# Shaping a nanobody against an NAD(P)-binding protein

The target is an NAD(P)-binding domain-containing protein from Pseudomonadota, possibly shown as a single domain. The site combines a helical surface with neighbouring loops, offering both hydrophobic and charged side chains.

Target sequence: MTTLFIAGASGLVGGRALALALADARVTRVIAPTRRPLLAHASLENPRLEALIDDAAPEGWRADGAICALGTTRKVAGSDAAFRAVDHDLVLAIAQRLRGAGVQRFTLVSSVGADPRSRVLYTRTKGEVEEAIGRLGFPSLTILRPGFLEGERAEYRPFERVVGAVLRLAGPVLPRSARVSPVSTVARLAVETAIAGSTGTRIIGPGEIAE

Starting nanobody (VHH, 126 residues): QVQLVESGGGLVQAGDSLRLSCAASGRISSKGVRAWFRQAPGKEREFVAAIVWDVSLTYYADSVRGRFTISKDNAKNTVNLRMNSLKSEDTAIYYCAANGGYGPGLTADYNDYDYWGQGTQVTVSS

Folding the sequences together gives this model.
């Protein structure tokens, strides 16, 4: 029976991963820190993220496996510094606490094109955090690198929904690195690897996610 | 075009049971959330219960936990709400809601739901 830790449970991938984890018979407890409360569930512990970070006690960080699906964009964050504070600094701080608490399996939701030598802020930041987490020594590390994520909030994102639909229709003819990554597939892979991921480091790109 | 149609409301006595149904038509994601909200006279619309469709994960407001049961019928594309041990405080218009996405629909915020039914009145007399 497995305890999972999920960072980013309010987001697209993290929210779906939370639902899958809470419905999985192998998972008896989920710790999912957020800034705003989630819907209550008997197997869910939903601490305030700030309170958890401030608490030195390792009990709030103890889990068998963990998923970090935190992320924003430069546009949403409003500045380069705000983007890095979330996608690099916070992600790394959480990973360090989980490693120190003995978490065995860690799954990071990164991005296609992640490269610490990139001239592009987004992919450079993702690459840098991948390298930093890689040095923490998790026995099982899975890095998911999705491409364009499929979103379905129609009233909120009509342009992105149309673009996602077009990319799905063209999917078989596109290079594997350009294919749409279904949120549900990324989340399912994250939960599976946090529960039962193999020792070592595995990188899963958009081609393999699209299959 | 997504449409949600509630049925099953009515007038009952305190302590009675009632079953609401919400049939959906059109393209709704099988990975989305279906929910019930209610609105009592002079009050804001409040969360009652939700189900994540494909995995059947359920959520309840504290005020109804243990008395109400949300369930689904895949064949009829229908979400149901069984309401037991009804109280006068349960008197409200009950609305079926759905979202077509995966994100913050796990909150009790009615602004996170994309589709809404017309509502069905439930009146519990003492």
């Amino acid at each position: 029976m497995t305890t999972l830790f999920i960072a980013g449970a309010s987001g697209l991938v993290g929210g779906r991963a939370l639902a899958l984890a809470l419905a999985d018979a192998r998972v008896t407890r989920v710790i999912a820190p957020t800034r705003r409360p989630l819907l209550a569930h008997a197997s869910l512990e939903n601490p305030r993220l700030e309170a958890l970070i401030d608490d030195a006690a390792p009990e709030g960080w103890r889990a068998d496996g963990a998923i970090c699906a935190l992320g924003t964009t430069r546009k949403v964050a409003g500045s380069d510094a705000a983007f890095r504070a979330v996608d690099h600094d916070l992600v790394l701080a959480i990973a360090q606490r989980l490693r120190g608490a003995g978490v065995q399996r860690f799954t990071l939701v990164s991005s296609v094109g992640a490269d610490p030598r990139s001239r592009v802020l987004y992919t450079r930041t993702k690459g840098e955090v991948e390298e930093a987490i890689g040095r923490l020594g998790f026995p099982s590390l899975t890095i998911l690198r999705p491409g364009f994520l499929e979103g379905e909030r129609a009233e909120y994102r009509p342009f992105e929904r149309v673009v996602g639909a077009v990319l799905r229709l063209a999917g078989p003819v596109l290079p594997r690195s350009a294919r749409v990554s279904p949120v549900s597939t990324v989340a399912r892979l994250a939960v599976e690897t946090a529960i039962a991921g193999s020792t070592g480091t595995r990188i899963i790109g958009p081609g393999e996610i699209a299959e | 075009q997504v449409q949600l149609v509630e049925s099953g409301g009515g007038l009952v006595q305190a302590g009675d049971s009632l079953r609401l149904s919400c049939a959906a038509s059109g393209r709704i994601s099988s990975k989305g959330v279906r929910a019930w909200f209610r609105q009592a006279p002079g009050k804001e619309r409040e969360f009652v219960a939700a189900i994540v469709w494909d995995v059947s994960l359920t959520y309840y407001a504290d005020s109804v936990r243990g008395r109400f049961t949300i369930s689904k019928d895949n064949a009829k594309n229908t979400v149901n709400l069984r309401m037991n041990s009804l109280k006068s405080e349960d008197t409200a218009i009950y609305y079926c809601a759905a979202n077509g996405g995966y994100g913050p629909g796990l909150t009790a915020d009615y602004n996170d739901y994309d589709y809404w039914g017309q509502g069905t009145q439930v009146t519990v007399s003492s």

Numbering runs sequentially along each chain and follows no antibody scheme. Every structure and binding effect here is a computational prediction, not a measurement.

At the start, the binder's CDR2 covers target Ala19, Leu22, Ala23 and His41, and its Asp54 pairs with target Arg16. Framework Phe47 and CDR3 meet target Leu39, while CDR1 reaches target Glu152. Each mutant is made from the incumbent, the best design so far, and compared with it.

## G103R

Problem: What does G103R do in the binder's CDR3?

Solution: It brings a predicted gain and is carried forward. Gly103 grazes target Gly11 and Leu12, whereas arginine grazes only Leu12, and binder Tyr102 stops packing on target Arg16. These contacts do not explain the benefit, though replacing a flexible glycine may steady the loop.

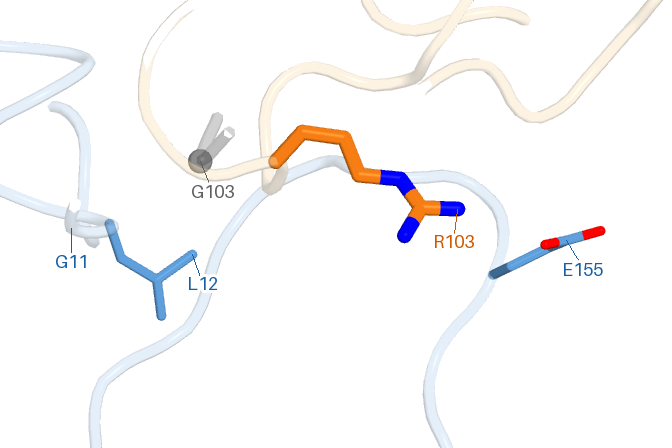
G103R beside target Gly11, Leu12 and Glu155, with the old side chain gray, the new one orange and target residues blue. Only one of the repeated predictions is pictured each time, with dashes for its possible hydrogen bonds; only those that persist from model to model count as bonds in the text.

## S29E and K31L

Problem: How do S29E and K31L fare together in CDR1?

Solution: The result is a predicted loss, and the incumbent stays. Ser29 packs on target Glu152. Lys31 forms a salt bridge with that glutamate, packs on target Arg16 and Ser184, and hydrogen-bonds to Arg16 through the backbone. Neither replacement keeps a steady contact. Glu29 may be repelled and leucine may suit this polar patch poorly, but their effects cannot be separated.

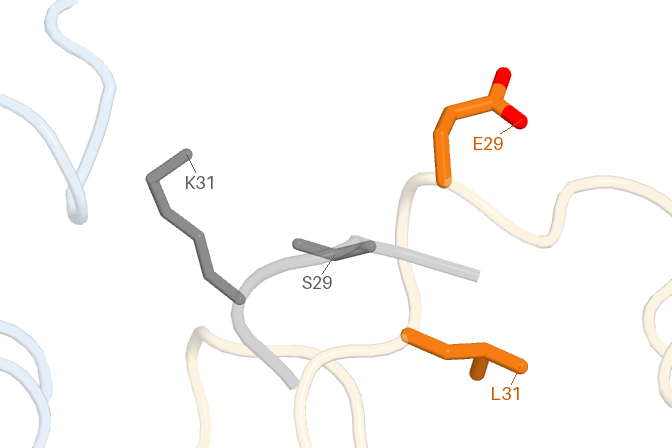
K31L and S29E, with the old binder laid onto the new pose and no target residue near enough to draw.

## L106W

Problem: What follows from L106W, which enlarges a CDR3 side chain?

Solution: A predicted loss follows, so leucine stays. Leu106 packs on target Leu39 and shares a backbone hydrogen bond with it. Tryptophan rests on target Ala19 instead, and binder Asp112 loses its salt bridge to target Arg36. The bulky ring probably displaces the loop.

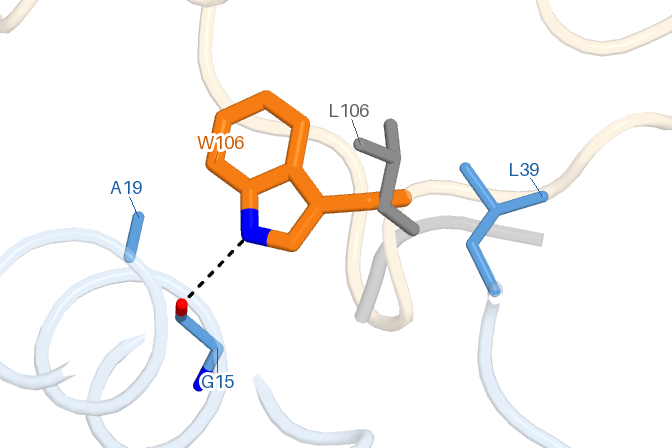
L106W with target Gly15, Ala19 and Leu39.

## D54E and Y102E

Problem: What happens with D54E in CDR2 and Y102E in CDR3?

Solution: The mutant shows a large predicted loss and is dropped. Asp54's salt bridge to target Arg16 fades to a glancing contact with the longer glutamate. Tyr102 packs on target Leu12 and Gly151, while Glu102 leaves Leu12 and hydrogen-bonds to the backbone of target Glu152 and Arg153. Binder Lys31 also leaves target Ser184. The new bonds apparently cannot compensate, though neither change is isolated.

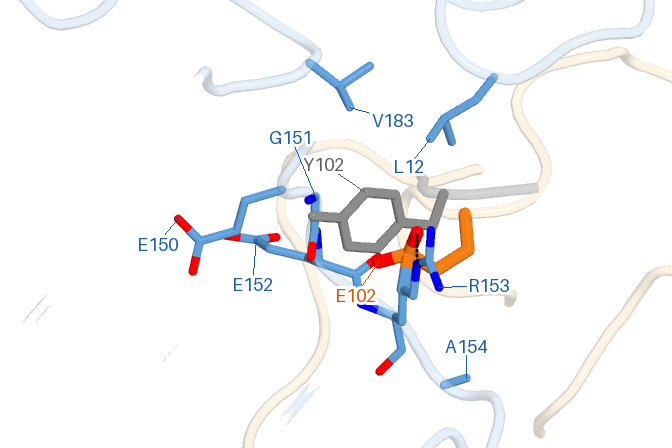
Y102E with target Leu12, Gly151, Glu152 and Arg153 among the residues drawn.

## R27N

Problem: How does R27N affect the design from CDR1?

Solution: Predicted binding holds level, and the incumbent remains. Arg27 only skims target Ala154, and asparagine makes no lasting contact, so this position seems peripheral.

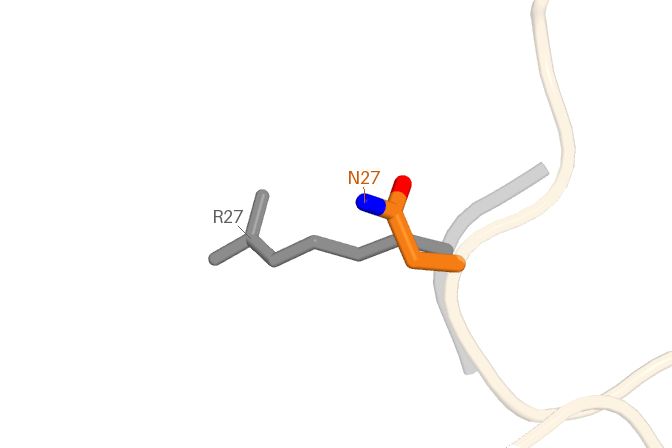
R27N, with no target residue close enough to appear.

## K31D

Problem: What comes of reversing a CDR1 charge with K31D?

Solution: There is no clear predicted difference, and lysine is kept. Aspartate still packs on target Arg16, but loses the backbone hydrogen bond, the salt bridge to target Glu152 and the contact with target Ser184. Lysine therefore seems dispensable, perhaps because an acid also suits the nearby arginine.

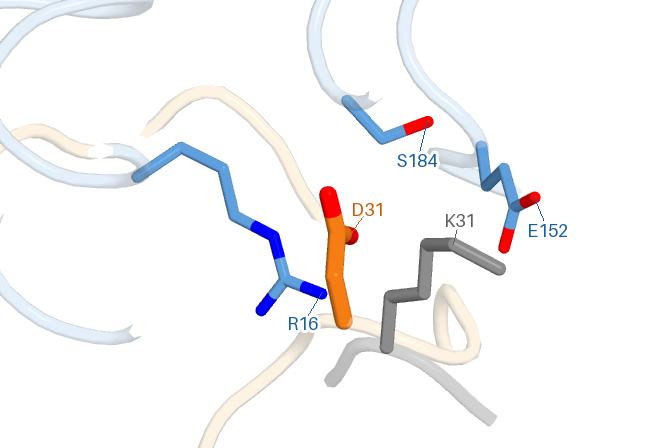
K31D with target Arg16, Glu152 and Ser184.

## L106D

Problem: How does CDR3 respond to L106D?

Solution: The predicted loss is large, and leucine stays. Where Leu106 packs and hydrogen-bonds against target Leu39, the mutant yields no reliable pose at all. Burying a charge against leucine is probably costly. Together with the tryptophan result, this suggests that both size and hydrophobicity matter.

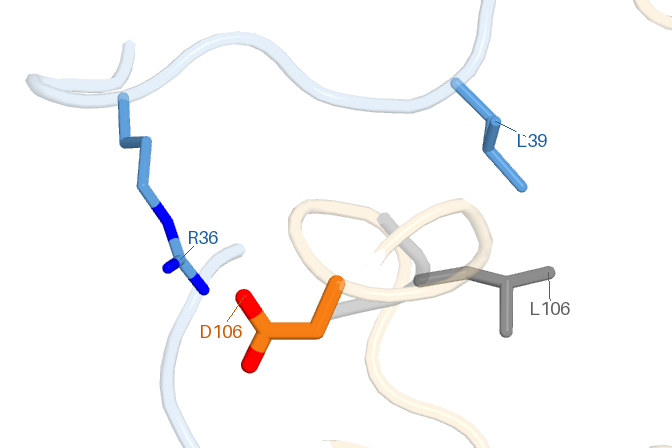
L106D laid onto the earlier design's pose, with target Arg36 and Leu39.

## G100E

Problem: What is the effect of G100E in CDR3?

Solution: Predicted binding is essentially unchanged, so the change is not adopted. Gly100 has no steady partner, and glutamate merely comes near the like charge of target Glu155, apparently at little cost.

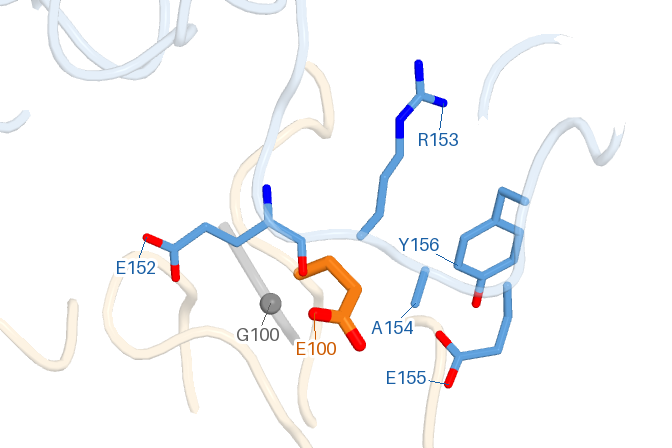
G100E beside the target stretch from Glu152 to Tyr156.

## A108L

Problem: Where does A108L, in CDR3, leave the design?

Solution: It gives a predicted loss and is discarded. Alanine brushes target Leu39 and leucine packs against it, but binder Asp109 and Asp112 both lose their salt bridges to target Arg36. The extra bulk may buy one contact by shifting its neighbours out of place.

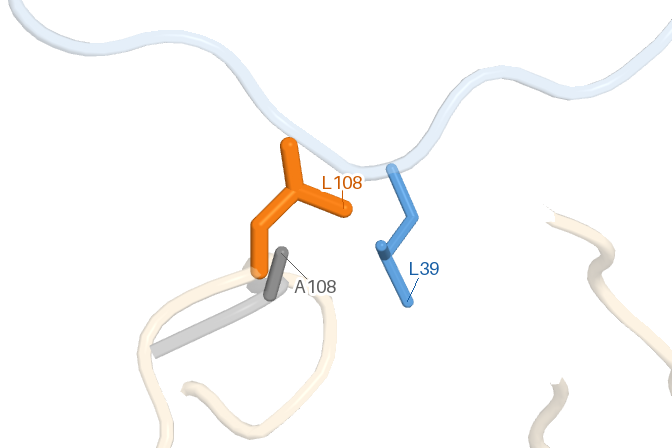
A108L with target Leu39.

## S29N and Y102D

Problem: What do S29N in CDR1 and Y102D in CDR3 do together?

Solution: They produce a predicted gain, and both join the incumbent. Asn29 keeps serine's packing on target Glu152 and adds a hydrogen bond, as an amide donor can. Asp102 gives up tyrosine's packing on target Leu12 and Gly151, only brushing them and target Val183. The new bond may help, but neither change can claim the credit alone.

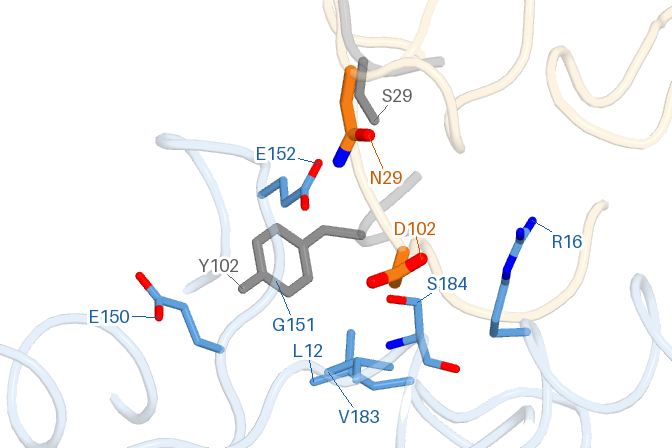
Y102D and S29N with target residues including Leu12, Gly151, Glu152 and Val183.

## G100D and G105Q

Problem: How does the design take G100D and G105Q, replacing two CDR3 glycines?

Solution: A large predicted loss results, and both glycines stay. Asp100 packs on target Arg153, which glycine only grazes. However, Gln105 loses Gly105's backbone hydrogen bond to target Ser10, and binder Pro104 comes off target Gly11. This turn may need glycine's flexibility, though either change could be responsible.

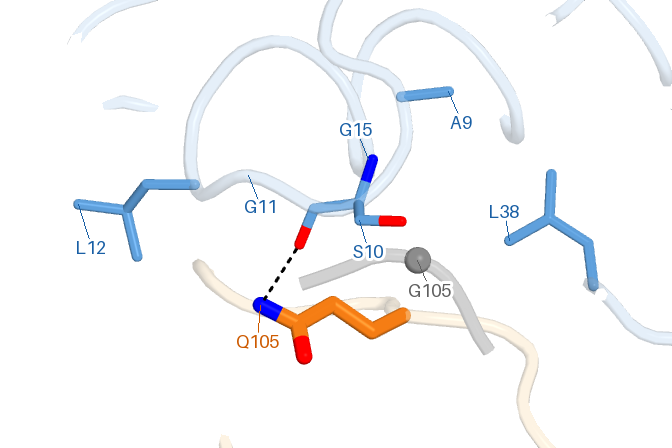
G105Q with target Ser10, Gly11 and their neighbours.

## L106W in the updated incumbent

Problem: What does L106W do now that Asn29 and Asp102 are present?

Solution: This time the predicted loss is large, and leucine again stays. Tryptophan abandons both contacts with target Leu39 and lands on target Gly15. Binder Pro104, Gly105 and Asp112 lose their holds on target Gly11, Ser10 and Arg36, respectively. The disturbance seems to spread along the loop.

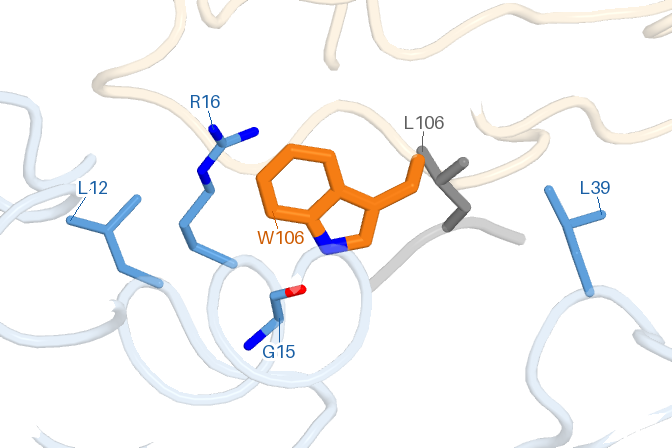
L106W with target Leu12, Gly15, Arg16 and Leu39.

## Y115H

Problem: How does Y115H fare at the end of CDR3?

Solution: It is predicted to be neutral and is not kept. Tyrosine's faint contact with target Glu155 disappears with histidine, and seems to contribute little.

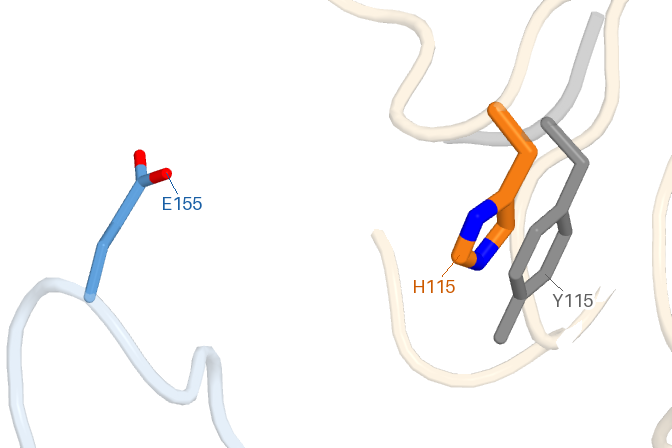
Y115H with target Glu155.

## R103G

Problem: What happens when R103G restores the original CDR3 glycine?

Solution: The reversal causes a predicted loss, so arginine stays. Arg103 sits near the like charge of target Arg153, whereas glycine skims that residue and target Gly11 and Leu12. Binder Pro104 loses its packing on target Gly11, and Gly105 its hydrogen bond to target Ser10. This fits the idea that arginine helps by shaping the loop.

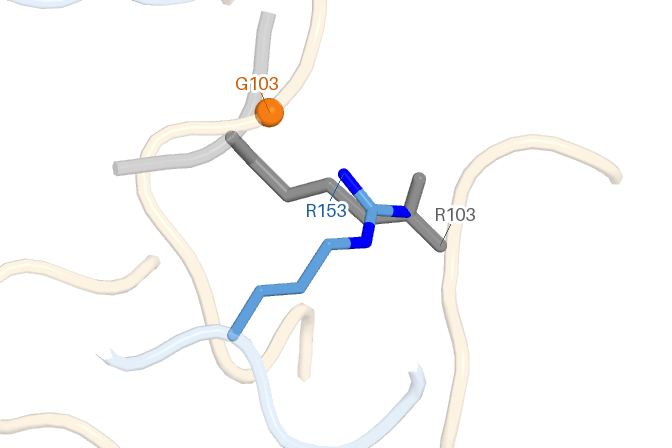
R103G with target Arg153.

## P104F

Problem: What does P104F do in the middle of CDR3?

Solution: It earns a predicted gain and becomes the incumbent. Proline packs on target Ser10 and Gly11, while phenylalanine lies on target Gly15, Arg16 and Ala19. Binder Tyr59 gains packing on target Leu22, although Lys31's packing on target Arg16 and Gly105's bond to target Ser10 are lost. The small glycine and alanine plausibly leave room for a flat ring against the helix.

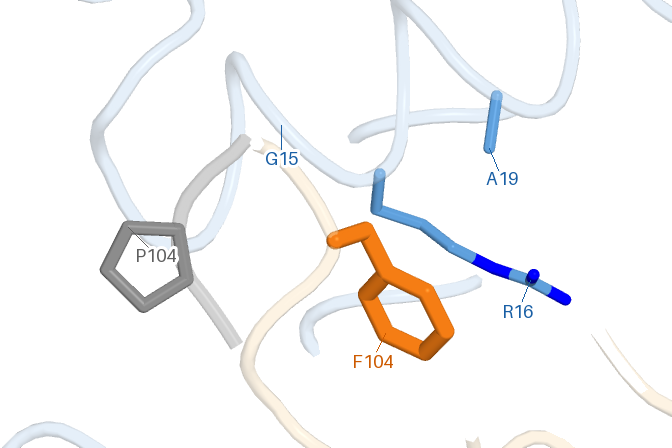
P104F with target Gly15, Arg16 and Ala19, the old binder laid onto the new pose.

## D112Q

Problem: What is the outcome of removing a CDR3 charge with D112Q?

Solution: The mutant suffers a large predicted loss and is set aside. Asp112 now only grazes target Arg36, glutamine has no steady contact, and binder Lys31 regains packing on target Arg16. Such small shifts do not explain the drop. The acid may support the loop or attract Arg36 from a distance.

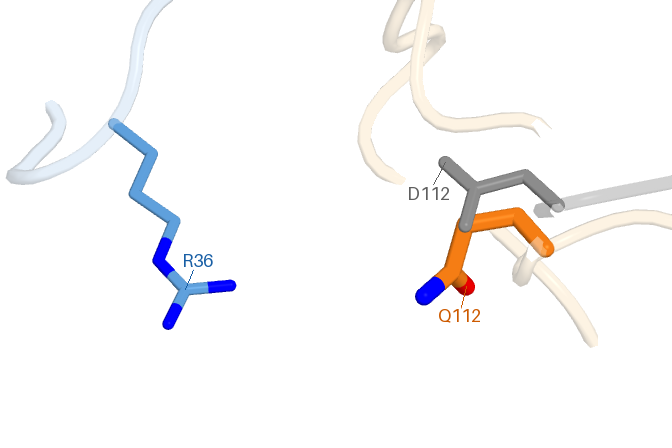
D112Q with target Arg36.

## L57R and F104L

Problem: How do L57R in CDR2 and F104L in CDR3 fare together?

Solution: A large predicted loss leaves the incumbent in place. Leu57 packs on target Ala19, Leu22 and His41, and Phe104 on target Gly15, Arg16 and Ala19. With both replaced, no dependable pose emerges. A charge on the hydrophobic patch or the missing ring could be the cause.

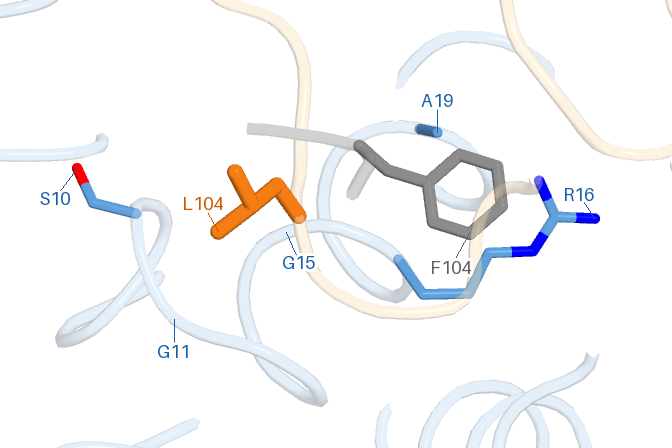
F104L with target residues including Gly15, Arg16 and Ala19.

## V52H and L57F

Problem: What do V52H and L57F do within CDR2?

Solution: They bring a large predicted loss, and neither is kept. Val52 lightly touches target Arg16 and Leu57 sits on target Ala19, Leu22 and His41, but the mutant cannot be placed with confidence. Either ring may crowd the helix.

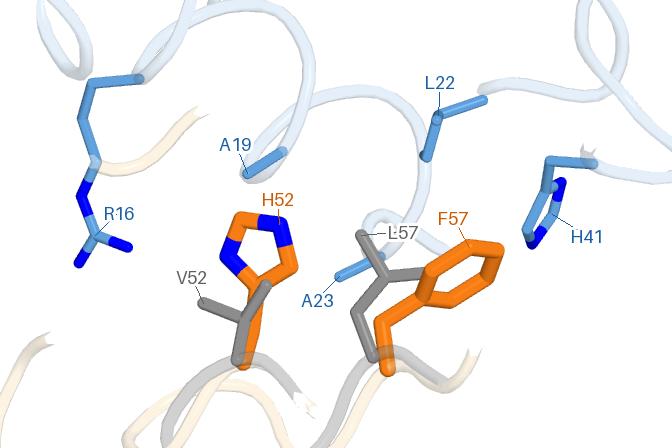
L57F and V52H laid onto the earlier design's pose, with target Arg16, Ala19, Leu22, Ala23 and His41.

## The resulting design

The best design carries S29N, Y102D, G103R and P104F. It shows a large predicted gain over the start, with a confidently modelled interface.

Final sequence: QVQLVESGGGLVQAGDSLRLSCAASGRINSKGVRAWFRQAPGKEREFVAAIVWDVSLTYYADSVRGRFTISKDNAKNTVNLRMNSLKSEDTAIYYCAANGGDRFGLTADYNDYDYWGQGTQVTVSS

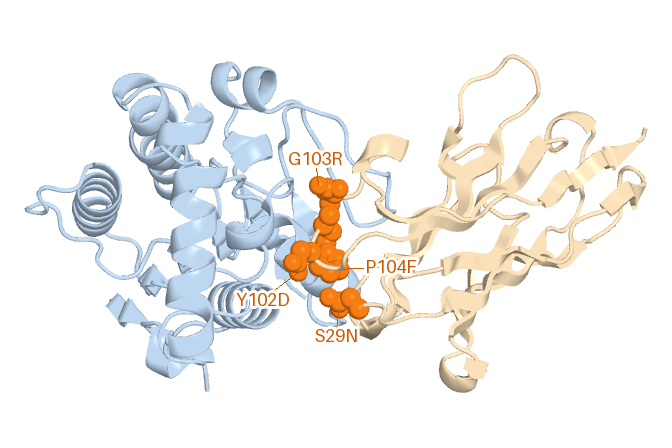
The whole final complex, with the target pale blue, the binder pale orange and side chains that differ from the start as orange spheres.

## What this target wants from a binder

The predictions favor hydrophobic cover of the target helix: binder Phe104 over Gly15, Arg16 and Ala19, Leu57 over Ala19, Leu22 and His41, and Val55 on Ala23. Target Leu39 is held by binder Phe47, Tyr59 and Leu106, which also supplies a backbone hydrogen bond. Phe47, Val55 and Tyr59 are never varied, so their roles rest on modelled contacts alone.

The predictions also favor acids facing the target's arginines, with binder Asp54 at Arg16, and Asp109 and Asp112 toward Arg36. Arg103 is preferred to glycine, probably for loop shape, and Asn29 with Asp102 is favored as a pair. Binder positions 27, 31, 100 and 115 tolerate the single changes tried.

They disfavor tryptophan or aspartate at binder position 106, leucine at 108 and glutamine at 112. Replacing Asp54, Leu57 or Gly105 also looks risky, although each is changed only alongside another residue. A new contact does not secure a predicted gain when it costs the binder its hold on target Leu39 or Arg36.